Designing a minibinder against an Aquimarina chalcone isomerase-like protein

The target was a chalcone isomerase-like protein from Aquimarina, possibly a single domain of it: MKKLSLLFILLAIVGTTQAQVQVGDATLPSTVTFSGEDLTINGAGMREKFFFDIYAGGLYLKKKSTSASSIAAADETMAIKLHILSGMMSRSKMESALRDGFKKSTKGNTASLDKRINTFVGFIKDEIEEGQIYDIVYEKGKGSVIYKDGVEKGYVEGLDFKKALFNIWIGNNPADKGLKNEMLGAF

The starting design was a 67-residue minibinder: GNPFGPDDDDDELPAAIEFARGARALIRRTRRALRRDPGSRALQRKLRKLQRRLAAALALIREMRAQ

The two are predicted to dock like this:
Amino acid sequence: MKKLSLLFILLAIVGTTQAQVQVGDATLPSTVTFSGEDLTINGAGMREKFFFDIYAGGLYLKKKSTSASSIAAADETMAIKLHILSGMMSRSKMESALRDGFKKSTKGNTASLDKRINTFVGFIKDEIEEGQIYDIVYEKGKGSVIYKDGVEKGYVEGLDFKKALFNIWIGNNPADKGLKNEMLGAF
Amino acid sequence: GNPFGPDDDDDELPAAIEFARGARALIRRTRRALRRDPGSRALQRKLRKLQRRLAAALALIREMRAQ
Repeated sequence: MKKLSLLFILLAIVGTTQAQVQVGDATLPSTVTFSGEDLTINGAGMREKFFFDIYAGGLYLKKKSTSASSIAAADETMAIKLHILSGMMSRSKMESALRDGFKKSTKGNTASLDKRINTFVGFIKDEIEEGQIYDIVYEKGKGSVIYKDGVEKGYVEGLDFKKALFNIWIGNNPADKGLKNEMLGAF
Repeated sequence: GNPFGPDDDDDELPAAIEFARGARALIRRTRRALRRDPGSRALQRKLRKLQRRLAAALALIREMRAQ
């Protein structure tokens, strides 16, 4: 009888686990792919306000950057991922938050963006539920796209719109200064 | 205002009232989810956090109404 040497090929079950970033109770992937382009997390943090954990937010770029103005102005694919944490968020509250964010990011100068703002917020039709993931993605050659749980809901053209949109989080008048700093990797 | 909107000079009392309105239903929903997955540490942490924040919100409402 021949002695069989068992060479153990340890089949590592390669799950779909990516290197991940923990933000409170949310887990965000360190890489994402949109429009065939791989993006790396630049930074992430919590949007907290008084009694509410609102969402975990992450900024994803092709190349790491700490320059808010360069990121906002760039005609380059990039994303903001929002992992909803509050079970009391609603569709109407999200819409109002986005509209107020555009007002703040543009210092009230929204006239050239109003139709596109209305179109963009109109893509959010379902009630908001805790655990849902919204990706707000500028795709070079297409525009600012919103995804819900990986499903494209619509898009709006224009680099000017993208700049105003991303400046909601990273602009000079951000929704949350702490979150902006965490998204930029500045401490 | 809307507690989910961008930061400004928000009044904490309106936020406490809005949180208290929604938190009891959310606590009940979280308890139901825990019955289906009683070992979930994420749900256990969520429930404790919701209960602590509800107590804090109610305490603030009582304090402000007593002034």

All structures and binding effects described here were predicted by computation, and none was measured.

1. The first mutant, D11L, changed a binder loop residue that had no steady contact with the target. It ranked lower than the starting design, which remained the template for further substitutions. The mutant could not be placed reliably on the target, and the contacts did not explain why.

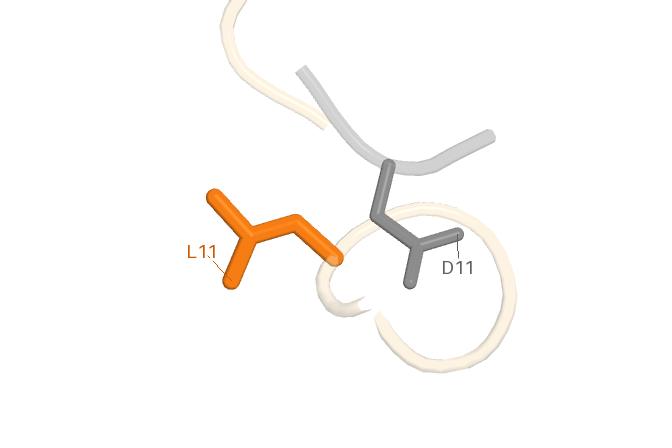
D11L is laid onto the earlier design's pose, with the old side chain gray and the new one orange; target residues, blue in the close-ups, are too distant to be drawn here. Throughout, dashed lines are the polar contacts of just the one model drawn; the text goes by what most predictions agree on, which may be fewer bonds.

2. P3L replaced a binder loop proline that rested against the target's Phe52. The modelled interface deteriorated, and Pro3 stayed. No dependable binding arrangement emerged for the mutant, perhaps because the loop needed proline's rigid ring to hold its shape.

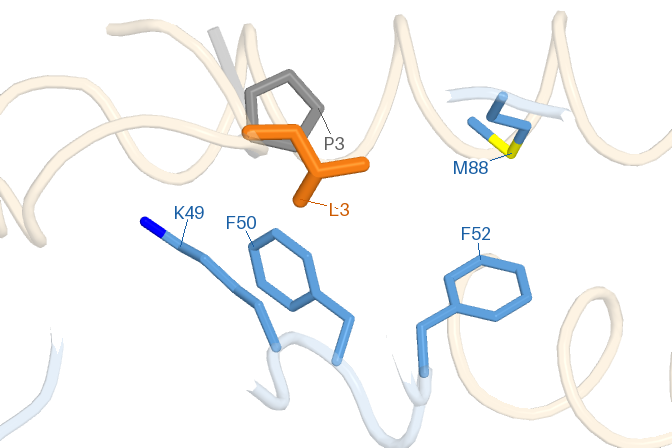
P3L is shown with target residues Lys49, Phe50, Phe52 and Met88.

3. G22D added an acidic side chain to the binder's first helix, where Gly22 had only grazed the target's Met88. The modelled interaction got stronger, and this mutant became the template. Asp22 formed a salt bridge with the target's Lys93, a pairing of opposite charges that probably contributed to the gain. The binder also shifted: its Pro3 gained a backbone hydrogen bond to target Arg47 and contacts with Ile54 and Met89. Meanwhile, binder Ala16 and Phe19 left target Phe51, and binder Arg45 lost its salt bridge to target Asp25.

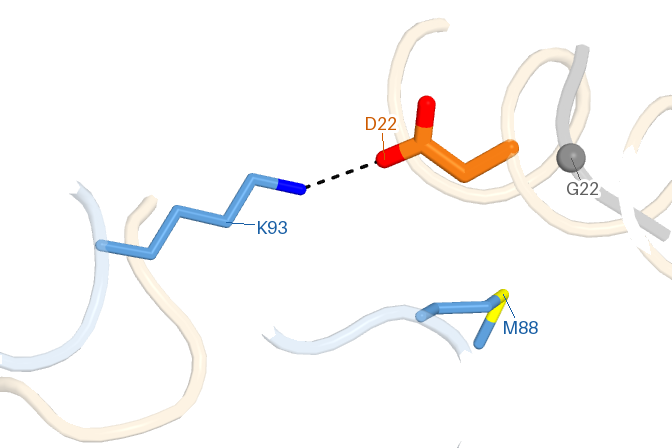
G22D appears beside the target's Met88 and Lys93.

4. In the binder's second helix, A56F put an aromatic ring in place of a methyl group that touched the target's Phe51. The substitution was predicted to be severely damaging and was dropped. The binder's position became uncertain, possibly because a broad, rigid ring could not fit beside that target residue.

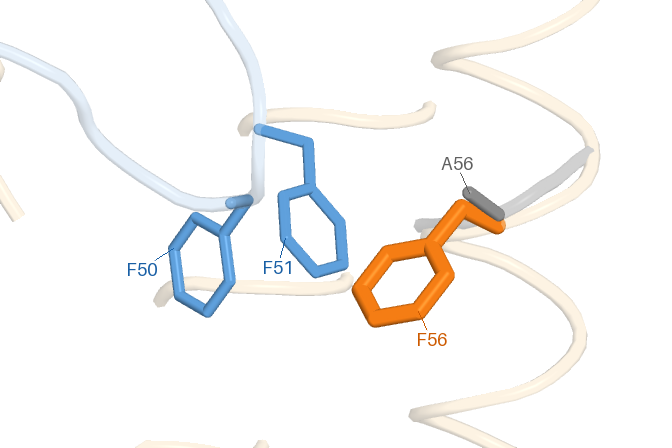
A56F is drawn with the target's Phe50 and Phe51.

5. F19Y added a hydroxyl to the binder's Phe19, which sat on the first helix among target residues Lys49, Phe50, Phe52, Ile54 and Met88. The mutant ranked about level with the template and was not adopted. Tyr19 kept these neighbours except Ile54. Elsewhere, binder Arg53 gained a salt bridge to target Glu48, and binder Ala57 met target Phe52. Retaining the ring probably preserved most of the fit.

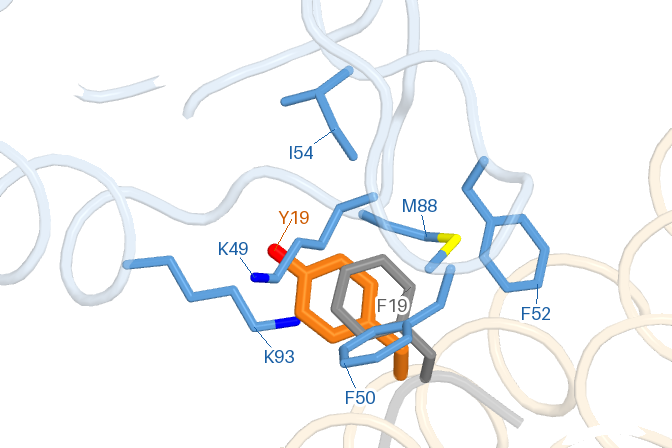
F19Y is shown among target residues Lys49, Phe50, Phe52, Ile54, Met88 and Lys93.

6. A56P changed the binder alanine next to the target's Phe51 to proline. It was predicted to be tolerated, without a clear gain, so the template kept alanine. Pro56 still touched target Phe51. Proline often disturbs helices, but its compact ring apparently served about as well here.

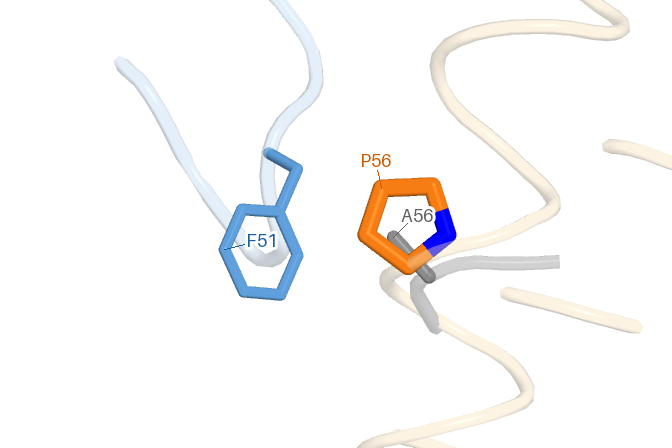
A56P appears next to the target's Phe51.

7. A23Q lengthened a side chain on the binder's first helix that lay against the target's Phe52. This mutant ranked far lower and was set aside. Its contacts could not be assigned with confidence, but a snug, nonpolar spot would plausibly suit a methyl group better than a longer, polar amide.

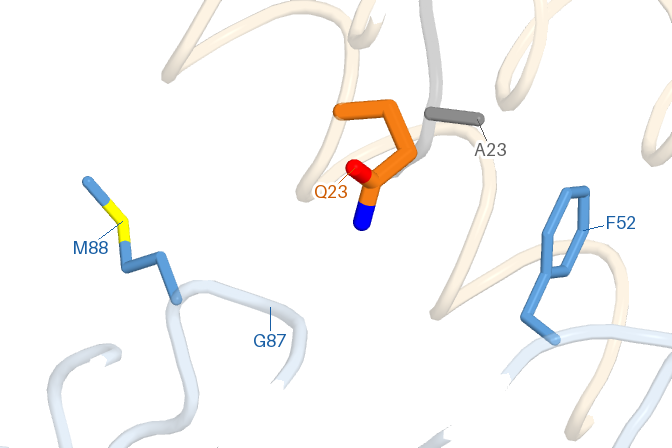
A23Q is drawn with target residues Phe52, Gly87 and Met88.

8. On the same helix, A16T replaced the binder alanine touching the target's Phe50. The modelled interface deteriorated sharply, and Ala16 was retained. The prediction did not settle on a bound arrangement. Threonine branches close to the backbone, which may have crowded the target's ring or destabilized the helix.

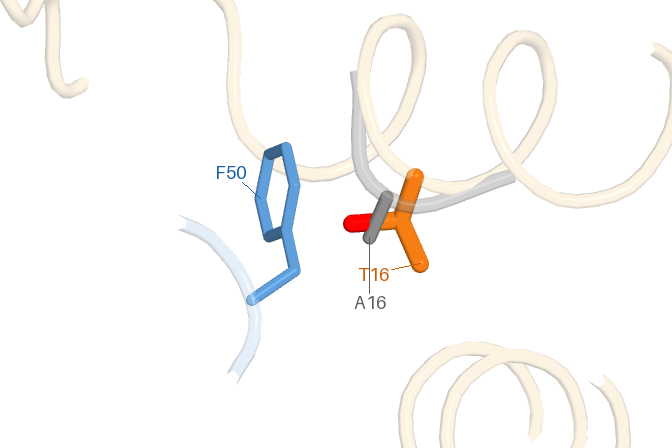
A16T is shown beside the target's Phe50.

9. F19I exchanged the binder's aromatic contact with target Lys49, Phe50, Phe52, Ile54 and Met88 for a branched aliphatic side chain. The modelled interaction got much weaker, so Phe19 stayed. No reliable complex was obtained. Since tyrosine had been tolerated, the position seemed to need the reach and flat face of a ring, beyond hydrophobicity alone.

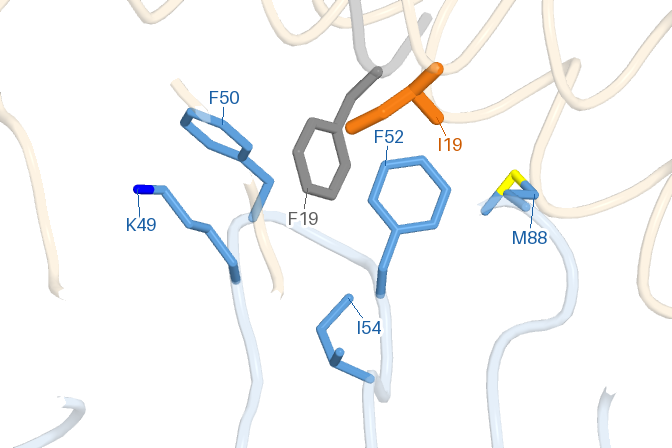
F19I appears among the target's Lys49, Phe50, Phe52, Ile54 and Met88.

10. D7R reversed the charge of a binder loop aspartate that formed salt bridges with the target's Arg47 and Lys49. The substitution was predicted to be damaging and was not kept. Arg7 paired with target Asp176 but sat near the like charge of Arg47. The new salt bridge probably could not offset that repulsion and the loss of the original pairings.

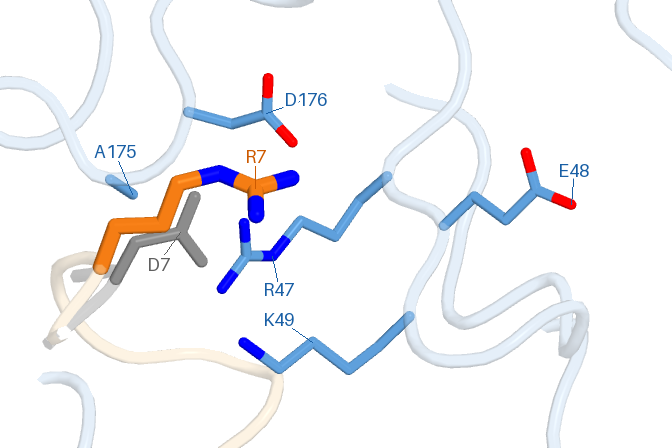
D7R is drawn with target residues Arg47, Glu48, Lys49, Ala175 and Asp176.

11. R53L altered the binder's second helix, where Arg53 lay against the target's Phe51 and Phe52, hydrogen-bonded to the Phe51 backbone and formed a salt bridge with target Asp53. The mutant ranked far lower, leaving the template unchanged. Where it would sit was unclear. Leucine can cover a ring but lacks a polar tip, so the missing polar contacts were a likely cause.

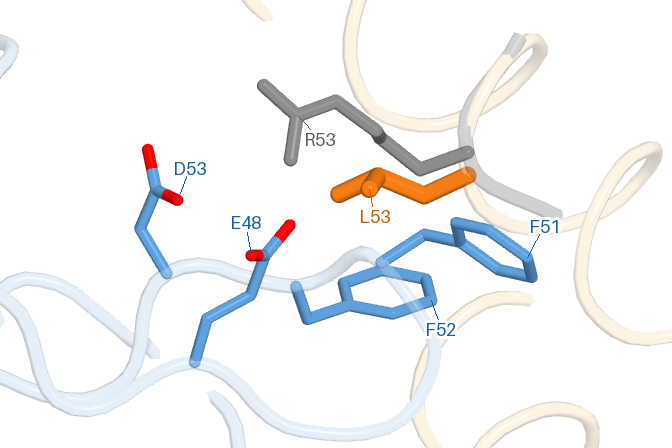
R53L is laid onto the earlier design's pose, with target residues Glu48, Phe51, Phe52 and Asp53.

12. A56K placed a long, flexible side chain where the binder's Ala56 met the target's Phe51. The modelled interface improved, and A56K joined G22D in the template. Lys56 maintained that contact, while binder Pro3 lost touch with target Met89 and binder Phe4 with target Ala97. The contacts alone did not explain the gain. Lysine's slender chain may have covered the ring better than alanine or proline while bending where phenylalanine could not.

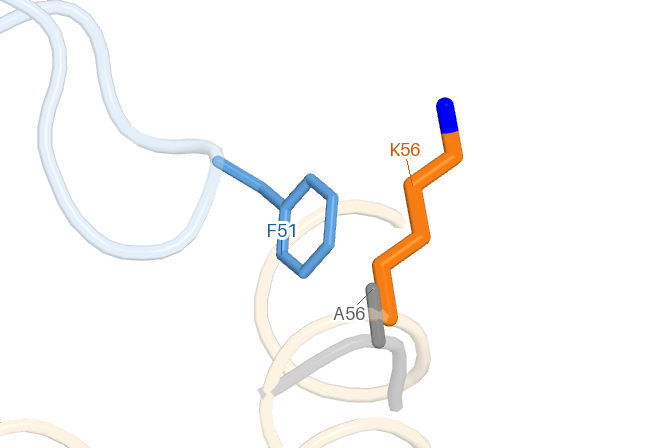
A56K is shown alongside the target's Phe51.

13. R53V shortened the binder's Arg53, which in this template touched target Phe51 and Phe52 and hydrogen-bonded to the Phe51 backbone. It was predicted to be highly damaging and was discarded. Val53 contacted target Phe52 and Met88, without the hydrogen bond. Other contacts rearranged: binder Lys49 gained a salt bridge to target Glu130, for example, but binder Phe19, Ala23 and Leu26 parted from target Ile54, Phe52 and Gly87, respectively. Together with the leucine result, this suggested that arginine's reach and hydrogen bonding mattered.

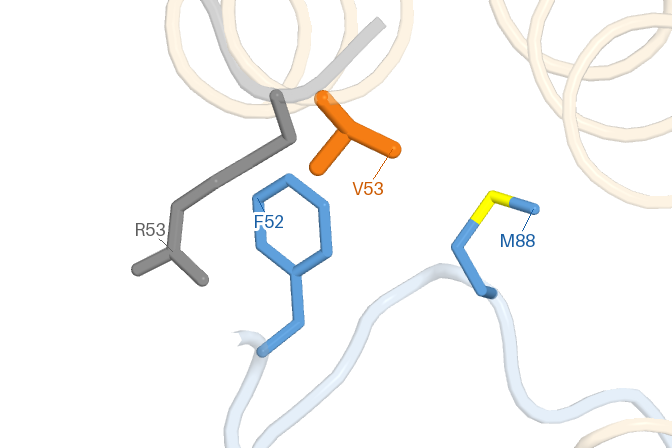
R53V is shown with the target's Phe52 and Met88, the old binder laid onto the new pose.

14. D7W put a large aromatic residue in the binder's loop. Here Asp7 formed salt bridges with target Arg47 and Lys49, made backbone hydrogen bonds to Lys104 and Ala175, and lay near the like-charged Asp176. The modelled interaction got weaker, and aspartate stayed. Trp7 only brushed target Arg47 and Lys49, and binder Pro6 lost contact with target Asp100. As with D7R, removing the acid from a basic patch was the probable cost.

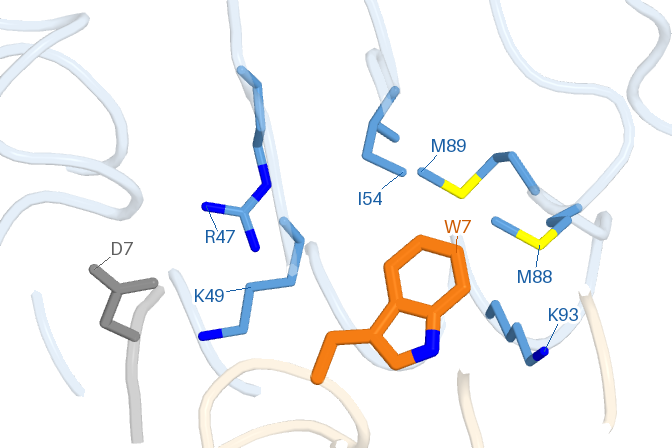
D7W is shown with target Arg47, Lys49, Ile54, Met88, Met89 and Lys93, the old binder laid onto the new pose.

15. A57L enlarged an alanine on the binder's second helix that made only glancing contact with the target's Phe50, Phe51 and Phe52. The substitution was predicted to be advantageous and was kept. Leu57 settled against target Phe50, its longer nonpolar side chain probably filling space that alanine had left open.

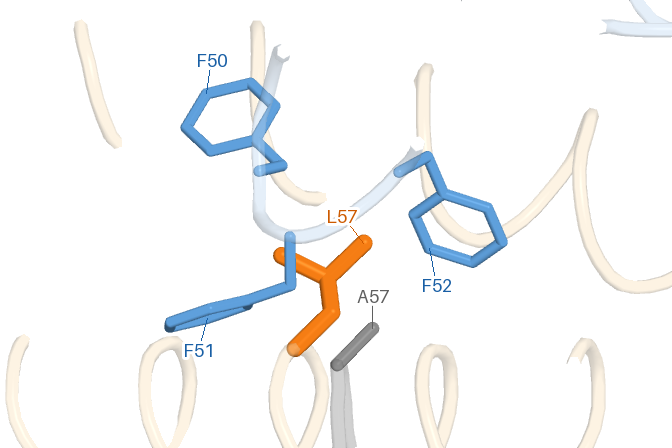
A57L appears with the target's Phe50, Phe51 and Phe52.

The best design, G22D+A56K+A57L, ranked far higher than the start and had a confidently predicted interface: GNPFGPDDDDDELPAAIEFARDARALIRRTRRALRRDPGSRALQRKLRKLQRRLAKLLALIREMRAQ

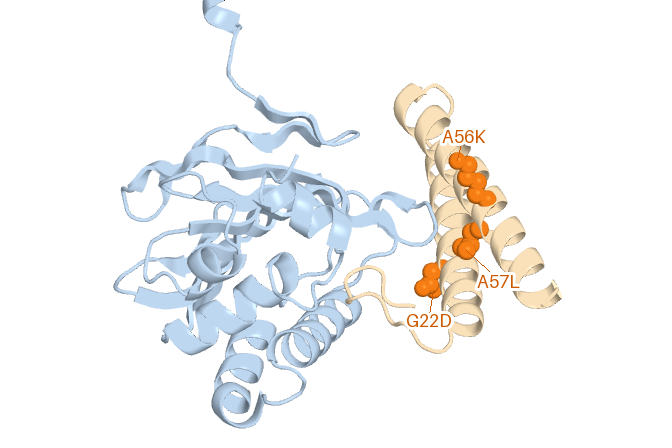
The final complex is shown with the target pale blue, the binder pale orange and the side chains that differ from the start as orange spheres.

For this target, the predictions favored a binder that covered the hydrophobic surface around Phe50, Phe51, Phe52 and Met88 with closely fitted side chains. On the binder, that meant an aromatic ring at position 19, small alanines at 16 and 23, and leucine at 57. Position 56 did best with lysine and tolerated alanine or proline. The favored polar contacts joined binder Asp7 to target Arg47 and Lys49, binder Asp22 to target Lys93, and binder Arg53 to the backbone of target Phe51. Proline was preferred to leucine at binder position 3. The binder's Phe4, Pro6, Leu26 and Leu60 also lined the modelled interface, although they were never varied.

The predictions argued against replacing the binder's Asp7 with a basic or bulky aromatic residue, trading its Phe19 or Arg53 for aliphatic side chains, or putting larger polar residues at 16 and 23. Phenylalanine at 56 and leucine at 11 were also disfavored. Added hydrophobicity helped at 57, where there appeared to be room for it, but did not make up for a lost salt bridge or hydrogen bond at 7 or 53.